Client: The target is a C40 family peptidase from Tsukamurella: MQAALSRTGLPYSYGSAGPNSFDCSGLVYWSMKQAGMSVPRDSYGQLGGGRPVPVADLQPGDVVIYNGGSHAALYIGSGKVVHSVNYGTPVKVSPLNEMSVYAVRRY

The starting nanobody, numbered sequentially along its chain, is: DVQLQESGGGLVQAGGSLRLSCAASGSVDSFHSMGWWRQAPGKEREFVARISRGGEINLADSVKGRFTISIDSAENTLALQMNRLKPEDTAVYYCFAVLDENYWGQGTQVTVSS

Consultant: All structures and effects discussed here are computed predictions about the binding interface, not measurements.

Client: The first trial is E56N+D100I. The binder's Glu56, in CDR2, forms a salt bridge with target Arg7, and the backbone of Asp100, in CDR3, hydrogen-bonds to target Lys80. What happens?

Consultant: A large predicted loss, with no reliable binding pose. Neutral asparagine cannot keep the salt bridge, which may matter, but either mutation could be responsible. The starting design remains the parent.

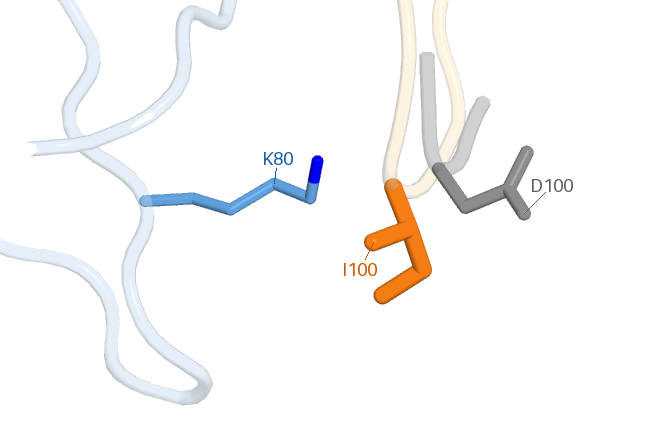
D100I near target Lys80, with the old side chain gray, the new one orange and target residues blue. In every panel, a dashed line is a polar contact in that particular model; only those that persist from model to model count as bonds in the text.

Client: What about E101W? This CDR3 glutamate only grazes target Lys80.

Consultant: It is predicted to bind better and becomes the parent. Tryptophan lies against target Lys80, Val93, Ser94 and Pro95. Its broad rings probably cover a surface that glutamate leaves mostly unused.

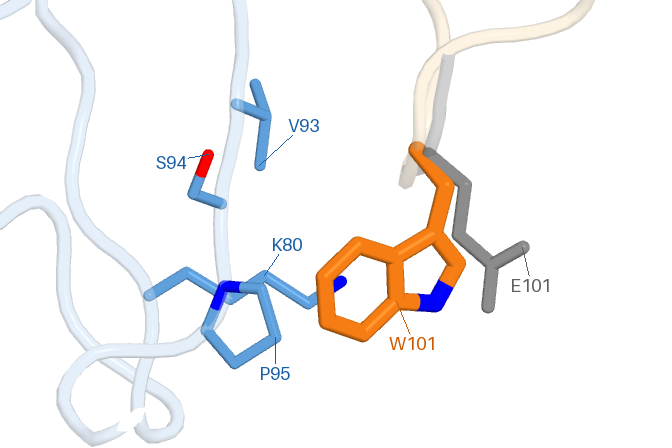
E101W with target Lys80, Val93, Ser94 and Pro95.

Client: And S33G? Ser33, in CDR1, hydrogen-bonds to both the backbone and side chain of target Thr8.

Consultant: The calculation disfavors it. Glycine bonds to Thr8 only through its own backbone. Binder Trp37 gains a hydrogen bond to target Gly9, while binder Arg50 loses one to Thr8. The serine hydroxyl seems worth keeping.

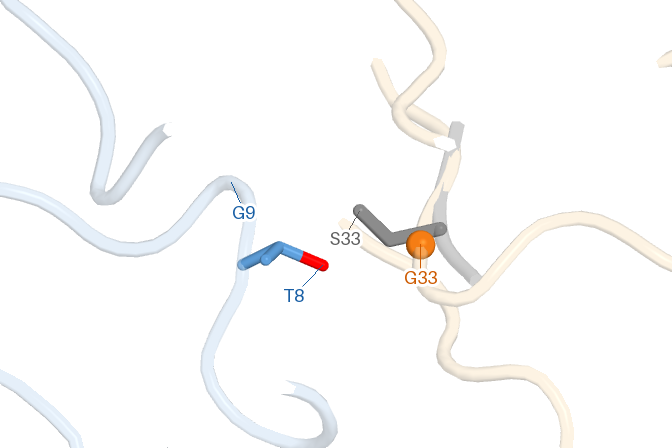
S33G with target Thr8 and Gly9.

Client: Take E56D+N102V. Glu56 pairs with target Arg7, while CDR3's Asn102 rests on target Lys92 and Val93 and hydrogen-bonds to the Val93 backbone.

Consultant: It is predicted to bind far worse, and no dependable pose emerges. Aspartate keeps the charge but may fall short of Arg7, and valine lacks asparagine's hydrogen-bonding amide. The effects cannot be separated.

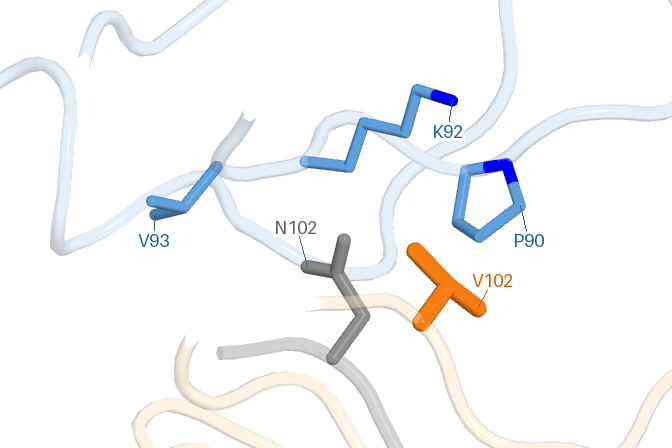
N102V with target Pro90, Lys92 and Val93.

Client: How does E56W+D100Q fare, again at the binder residues contacting target Arg7 and Lys80?

Consultant: It is strongly disfavored by the calculation, and the binder's placement is uncertain. Glutamine could still make a backbone bond, so suspicion falls on trading Glu56's charge for bulk, though that is unproven.

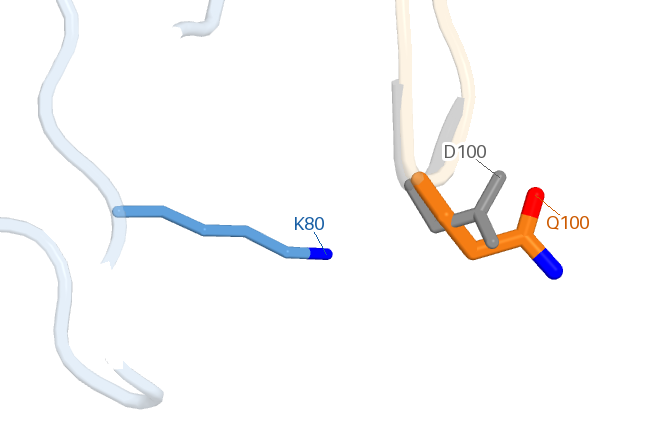
D100Q near target Lys80.

Client: What of H32T+F96I? CDR1's His32 leans on target Leu5, and Phe96, at the base of CDR3, lies against target Gly9 and Pro90.

Consultant: The pair is predicted to be very harmful and yields no trustworthy pose. Both mutations replace a flat ring with a smaller, branched side chain, which may fit these surfaces poorly.

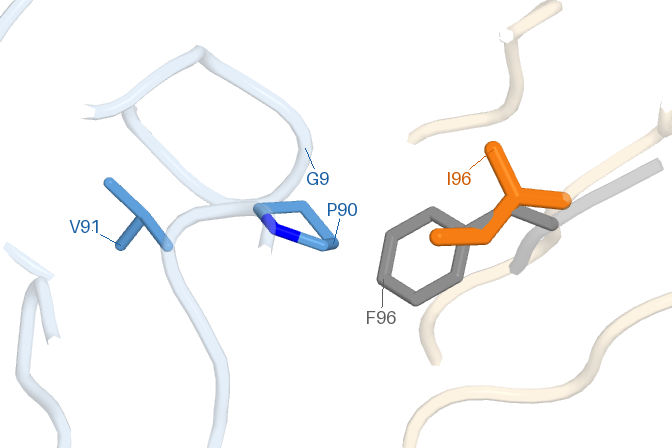
F96I with target Gly9, Pro90 and Val91.

Client: And E56L+F96V, changing the binder's partners for target Arg7 and for Gly9 and Pro90?

Consultant: This is expected to reduce affinity sharply, again without a settled pose. Leucine cannot form a salt bridge, and valine probably fills too little of the ring's space. Either could account for it.

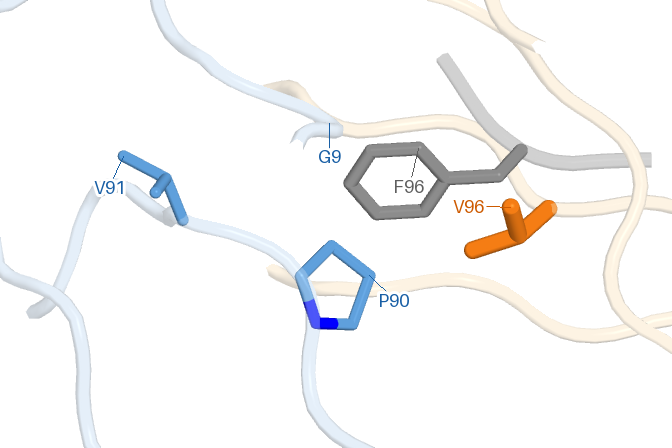
F96V with target Gly9, Pro90 and Val91.

Client: Suppose that ring over target Gly9 and Pro90 gains a hydroxyl, in F96Y?

Consultant: It is predicted to be harmless, with no clear benefit, so the parent keeps phenylalanine. Tyrosine stays against Gly9 but loses Pro90. A flat ring over glycine, which has no side chain in the way, may be what counts.

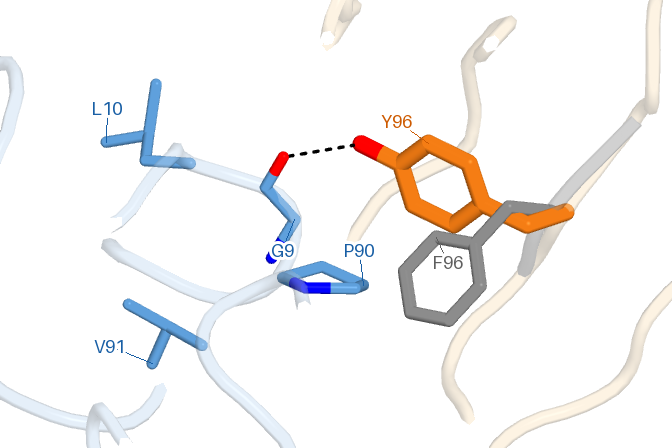
F96Y with target Gly9, Leu10, Pro90 and Val91.

Client: Next is S33T+W101D. Ser33 bonds to target Thr8, and Trp101 covers target Lys80, Val93, Ser94 and Pro95.

Consultant: That is a predicted loss. Threonine preserves the hydrogen bonds and adds packing against Thr8, whereas aspartate only brushes Lys80 and Val93. Losing the tryptophan's coverage is the likelier cause, although binder Arg50 also loses contacts.

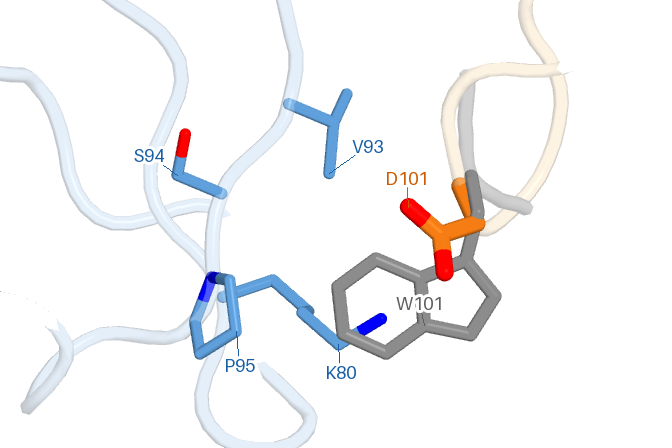
W101D with target Lys80, Val93, Ser94 and Pro95.

Client: What about V28I+N102L? CDR1's Val28 has no lasting target contact, and Asn102 touches target Lys92 and Val93, bonding to the latter's backbone.

Consultant: The calculation favors it, and both mutations enter the parent. Ile28 makes no lasting contact either. Leu102 gives up the hydrogen bond and settles against target Pro90 and Lys92, plausibly suiting the proline ring and lysine's hydrocarbon stem. Binder Trp37 and Phe47 gain contacts with target Gly9 and Leu10, while binder Arg50 and Phe96 lose some. Leucine is the likelier contributor, but it is not isolated.

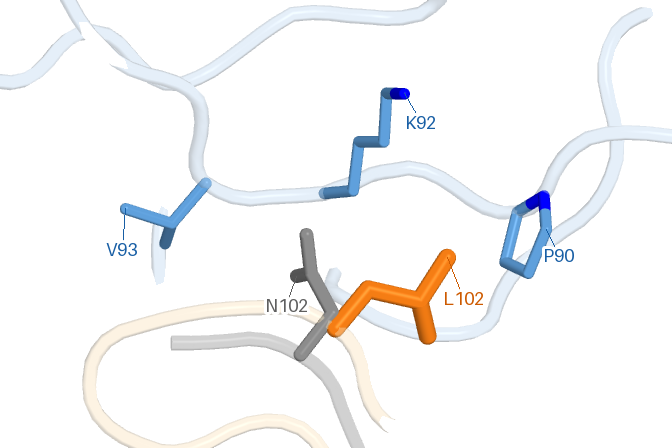
N102L with target Pro90, Lys92 and Val93.

Client: And L99A+D100N, in CDR3? Leu99 now only skims target Val93, and Asp100 skims target Lys80 and Val93.

Consultant: A predicted gain, and both are carried forward. Ala99 has no persistent contact and Asn100 remains peripheral, so the contacts do not explain the result.

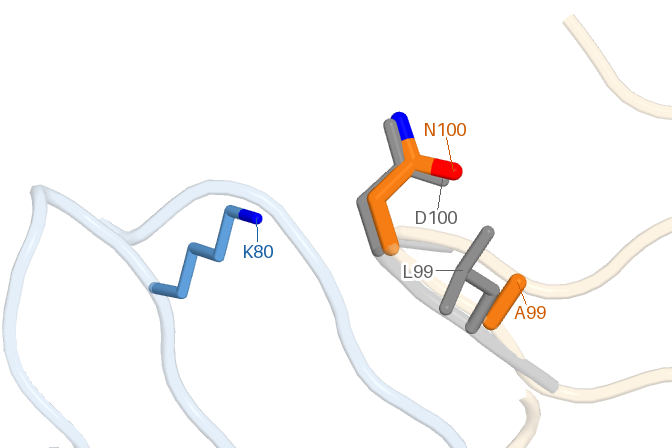
L99A+D100N near target Lys80.

Client: Consider V98P+L102R. CDR3's Val98 sits against target Thr8, and Leu102 against target Pro90 and Lys92.

Consultant: It is predicted to bind much worse, with no credible pose. Proline may distort CDR3, and arginine would bring positive charge near Lys92. Either might be enough.

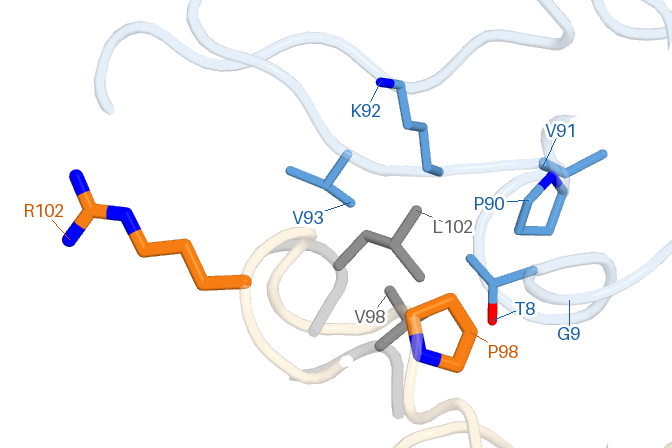
V98P+L102R with target Thr8, Gly9, Pro90, Val91, Lys92 and Val93.

Client: What does W101L+L102M do? Trp101 spans target Lys80 and Val93 through Pro95, and Leu102 meets target Pro90 and Lys92.

Consultant: It is expected to reduce affinity greatly. Leu101 loses Val93, which binder Val98 picks up, and Met102 keeps both partners. Such modest contact changes hardly explain the size of the loss, but they suggest that shape matters beyond being nonpolar.

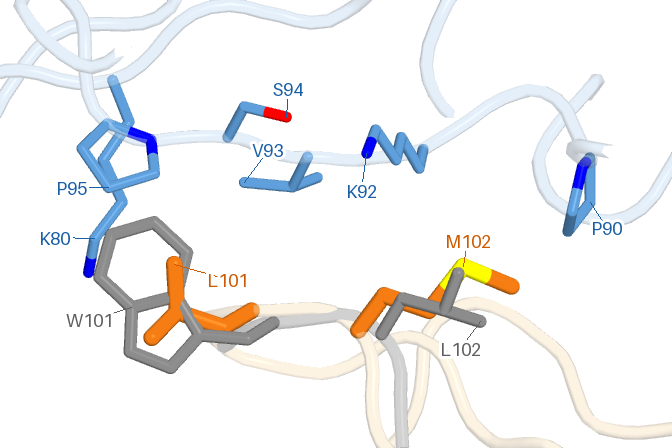
W101L+L102M with target Lys80, Pro90, Lys92, Val93, Ser94 and Pro95.

Client: And W101E+L102D, replacing the same residues beside target Lys80 and Lys92 with acids?

Consultant: The calculation strongly disfavors it. Asp102 does form a salt bridge with Lys92, but it loses target Pro90, and Glu101 scarcely reaches target Val93. Binder Trp37 and Phe47 also lose their Gly9 and Leu10 contacts. An exposed charge pair apparently cannot replace the packing.

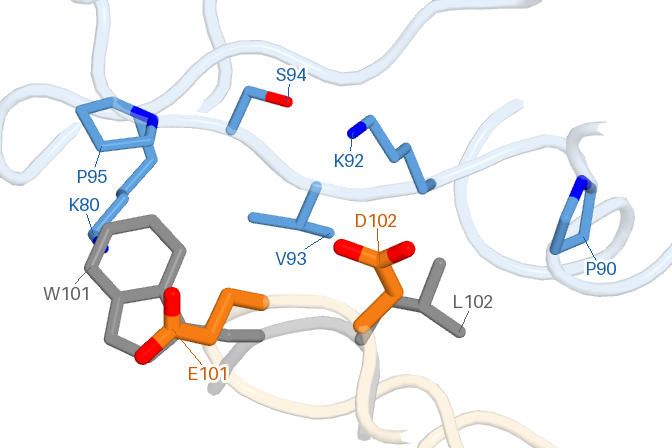
W101E+L102D with target Lys80, Pro90, Lys92, Val93, Ser94 and Pro95.

Client: How about W101E+L102A, at those same contacts with target Lys80 and Pro90 through Pro95?

Consultant: This is a large predicted loss too. Glu101 forms a salt bridge with Lys80 and touches Pro95, while Ala102 retains only Lys92. Contacts elsewhere shift both ways. Again, covering this surface seems more valuable than pairing with its lysines.

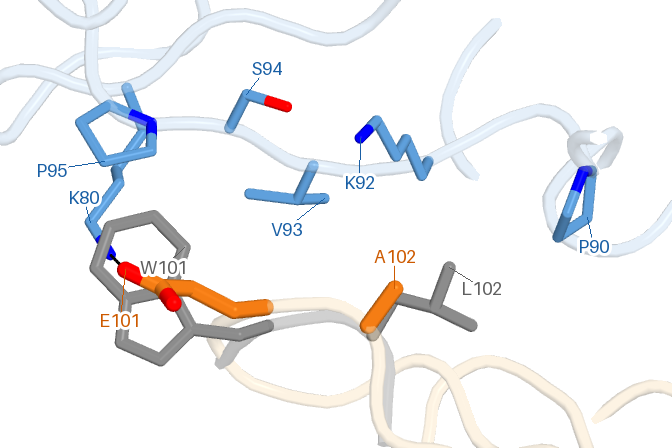
W101E+L102A with target Lys80, Pro90, Lys92, Val93, Ser94 and Pro95.

Client: What happens with S33D+E56D? Ser33 hydrogen-bonds to target Thr8, and Glu56 pairs with target Arg7.

Consultant: It is predicted to be very harmful, leaving the pose unresolved. Asp33 cannot donate a hydrogen bond as serine's hydroxyl does, and Asp56 shortens the reach toward Arg7. Neither explanation is tested alone.

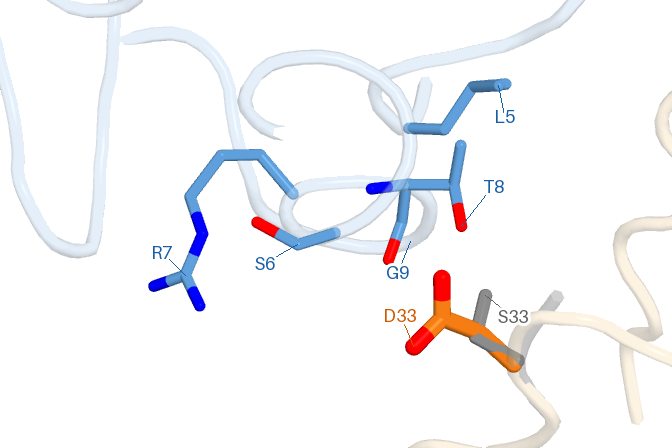
S33D laid onto the earlier design's pose, with target Leu5, Ser6, Arg7, Thr8 and Gly9.

Client: And H32Y+L102N? His32 contacts target Leu5, and Leu102 contacts target Pro90 and Lys92.

Consultant: It is predicted to bind far worse. Tyr32 touches Leu5 and target Thr8. Asn102 regains its bond to the target Val93 backbone but gives up Pro90, and binder Trp101 loses Val93. Other contacts and hydrogen bonds appear without compensating. This fits a preference for leucine at 102, though tyrosine may share the blame.

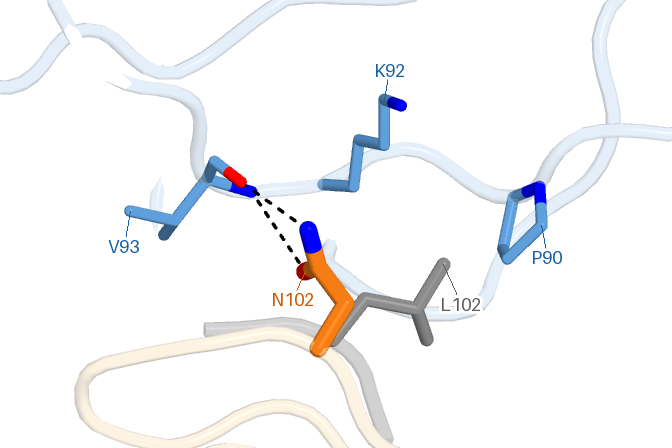
L102N with target Pro90, Lys92 and Val93.

Client: What about S33N alone, at the serine that bonds to target Thr8?

Consultant: It is expected to reduce affinity substantially. Asparagine keeps the Thr8 bonds, packs against that residue and adds a bond to the target Leu5 backbone, but binder His32 loses Leu5. The larger side chain may crowd the site, though the contacts alone do not explain so large a loss.

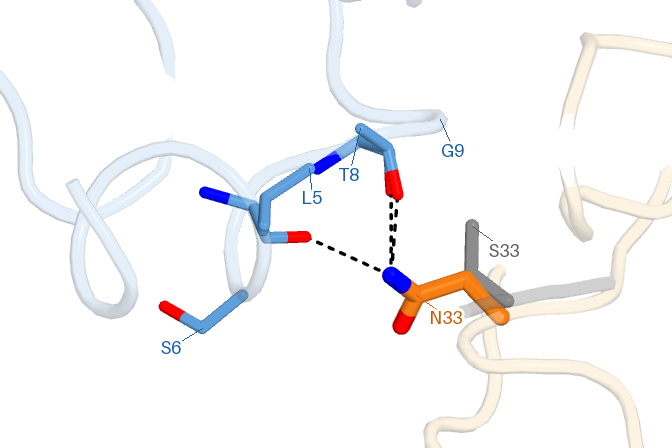
S33N with target Leu5, Ser6, Thr8 and Gly9.

Client: Which design comes out best overall?

Consultant: The one carrying V28I+L99A+D100N+E101W+N102L. It has a confidently modelled interface and is predicted to bind far better than the start: DVQLQESGGGLVQAGGSLRLSCAASGSIDSFHSMGWWRQAPGKEREFVARISRGGEINLADSVKGRFTISIDSAENTLALQMNRLKPEDTAVYYCFAVANWLYWGQGTQVTVSS

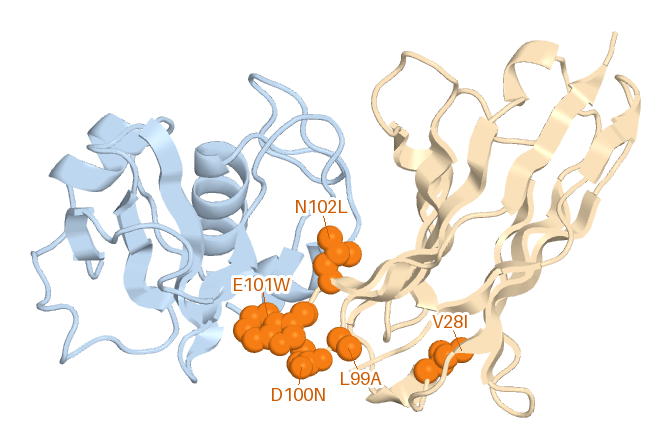
The whole final complex, with the target pale blue, the binder pale orange and side chains that differ from the start as orange spheres.

Client: So what does this target want from a binder?

Consultant: The predictions favor a broad aromatic side chain at binder position 101, with tryptophan covering target Lys80 and Val93 through Pro95, and leucine at 102 against target Pro90 and Lys92. At 33 they favor a small hydroxyl, with serine bonding to target Thr8. At 96, phenylalanine or tyrosine suits target Gly9.

They also support keeping binder Glu56 opposite target Arg7, His32 on target Leu5 and Val98 on target Thr8, although these change only in paired trials. The binder's framework residues Trp37, Arg45, Phe47 and Trp104, with CDR2's Arg50 and Asn58, supply much of the remaining interface around target Leu10, Pro11 and Gly88 through Pro90, but no trial tests them.

The predictions argue against glycine or asparagine at 33 and, less certainly, against branched side chains at 96, proline at 98, and trading the packing at 101 and 102 for charges. An extra hydrogen bond or salt bridge is no guarantee of a predicted gain here.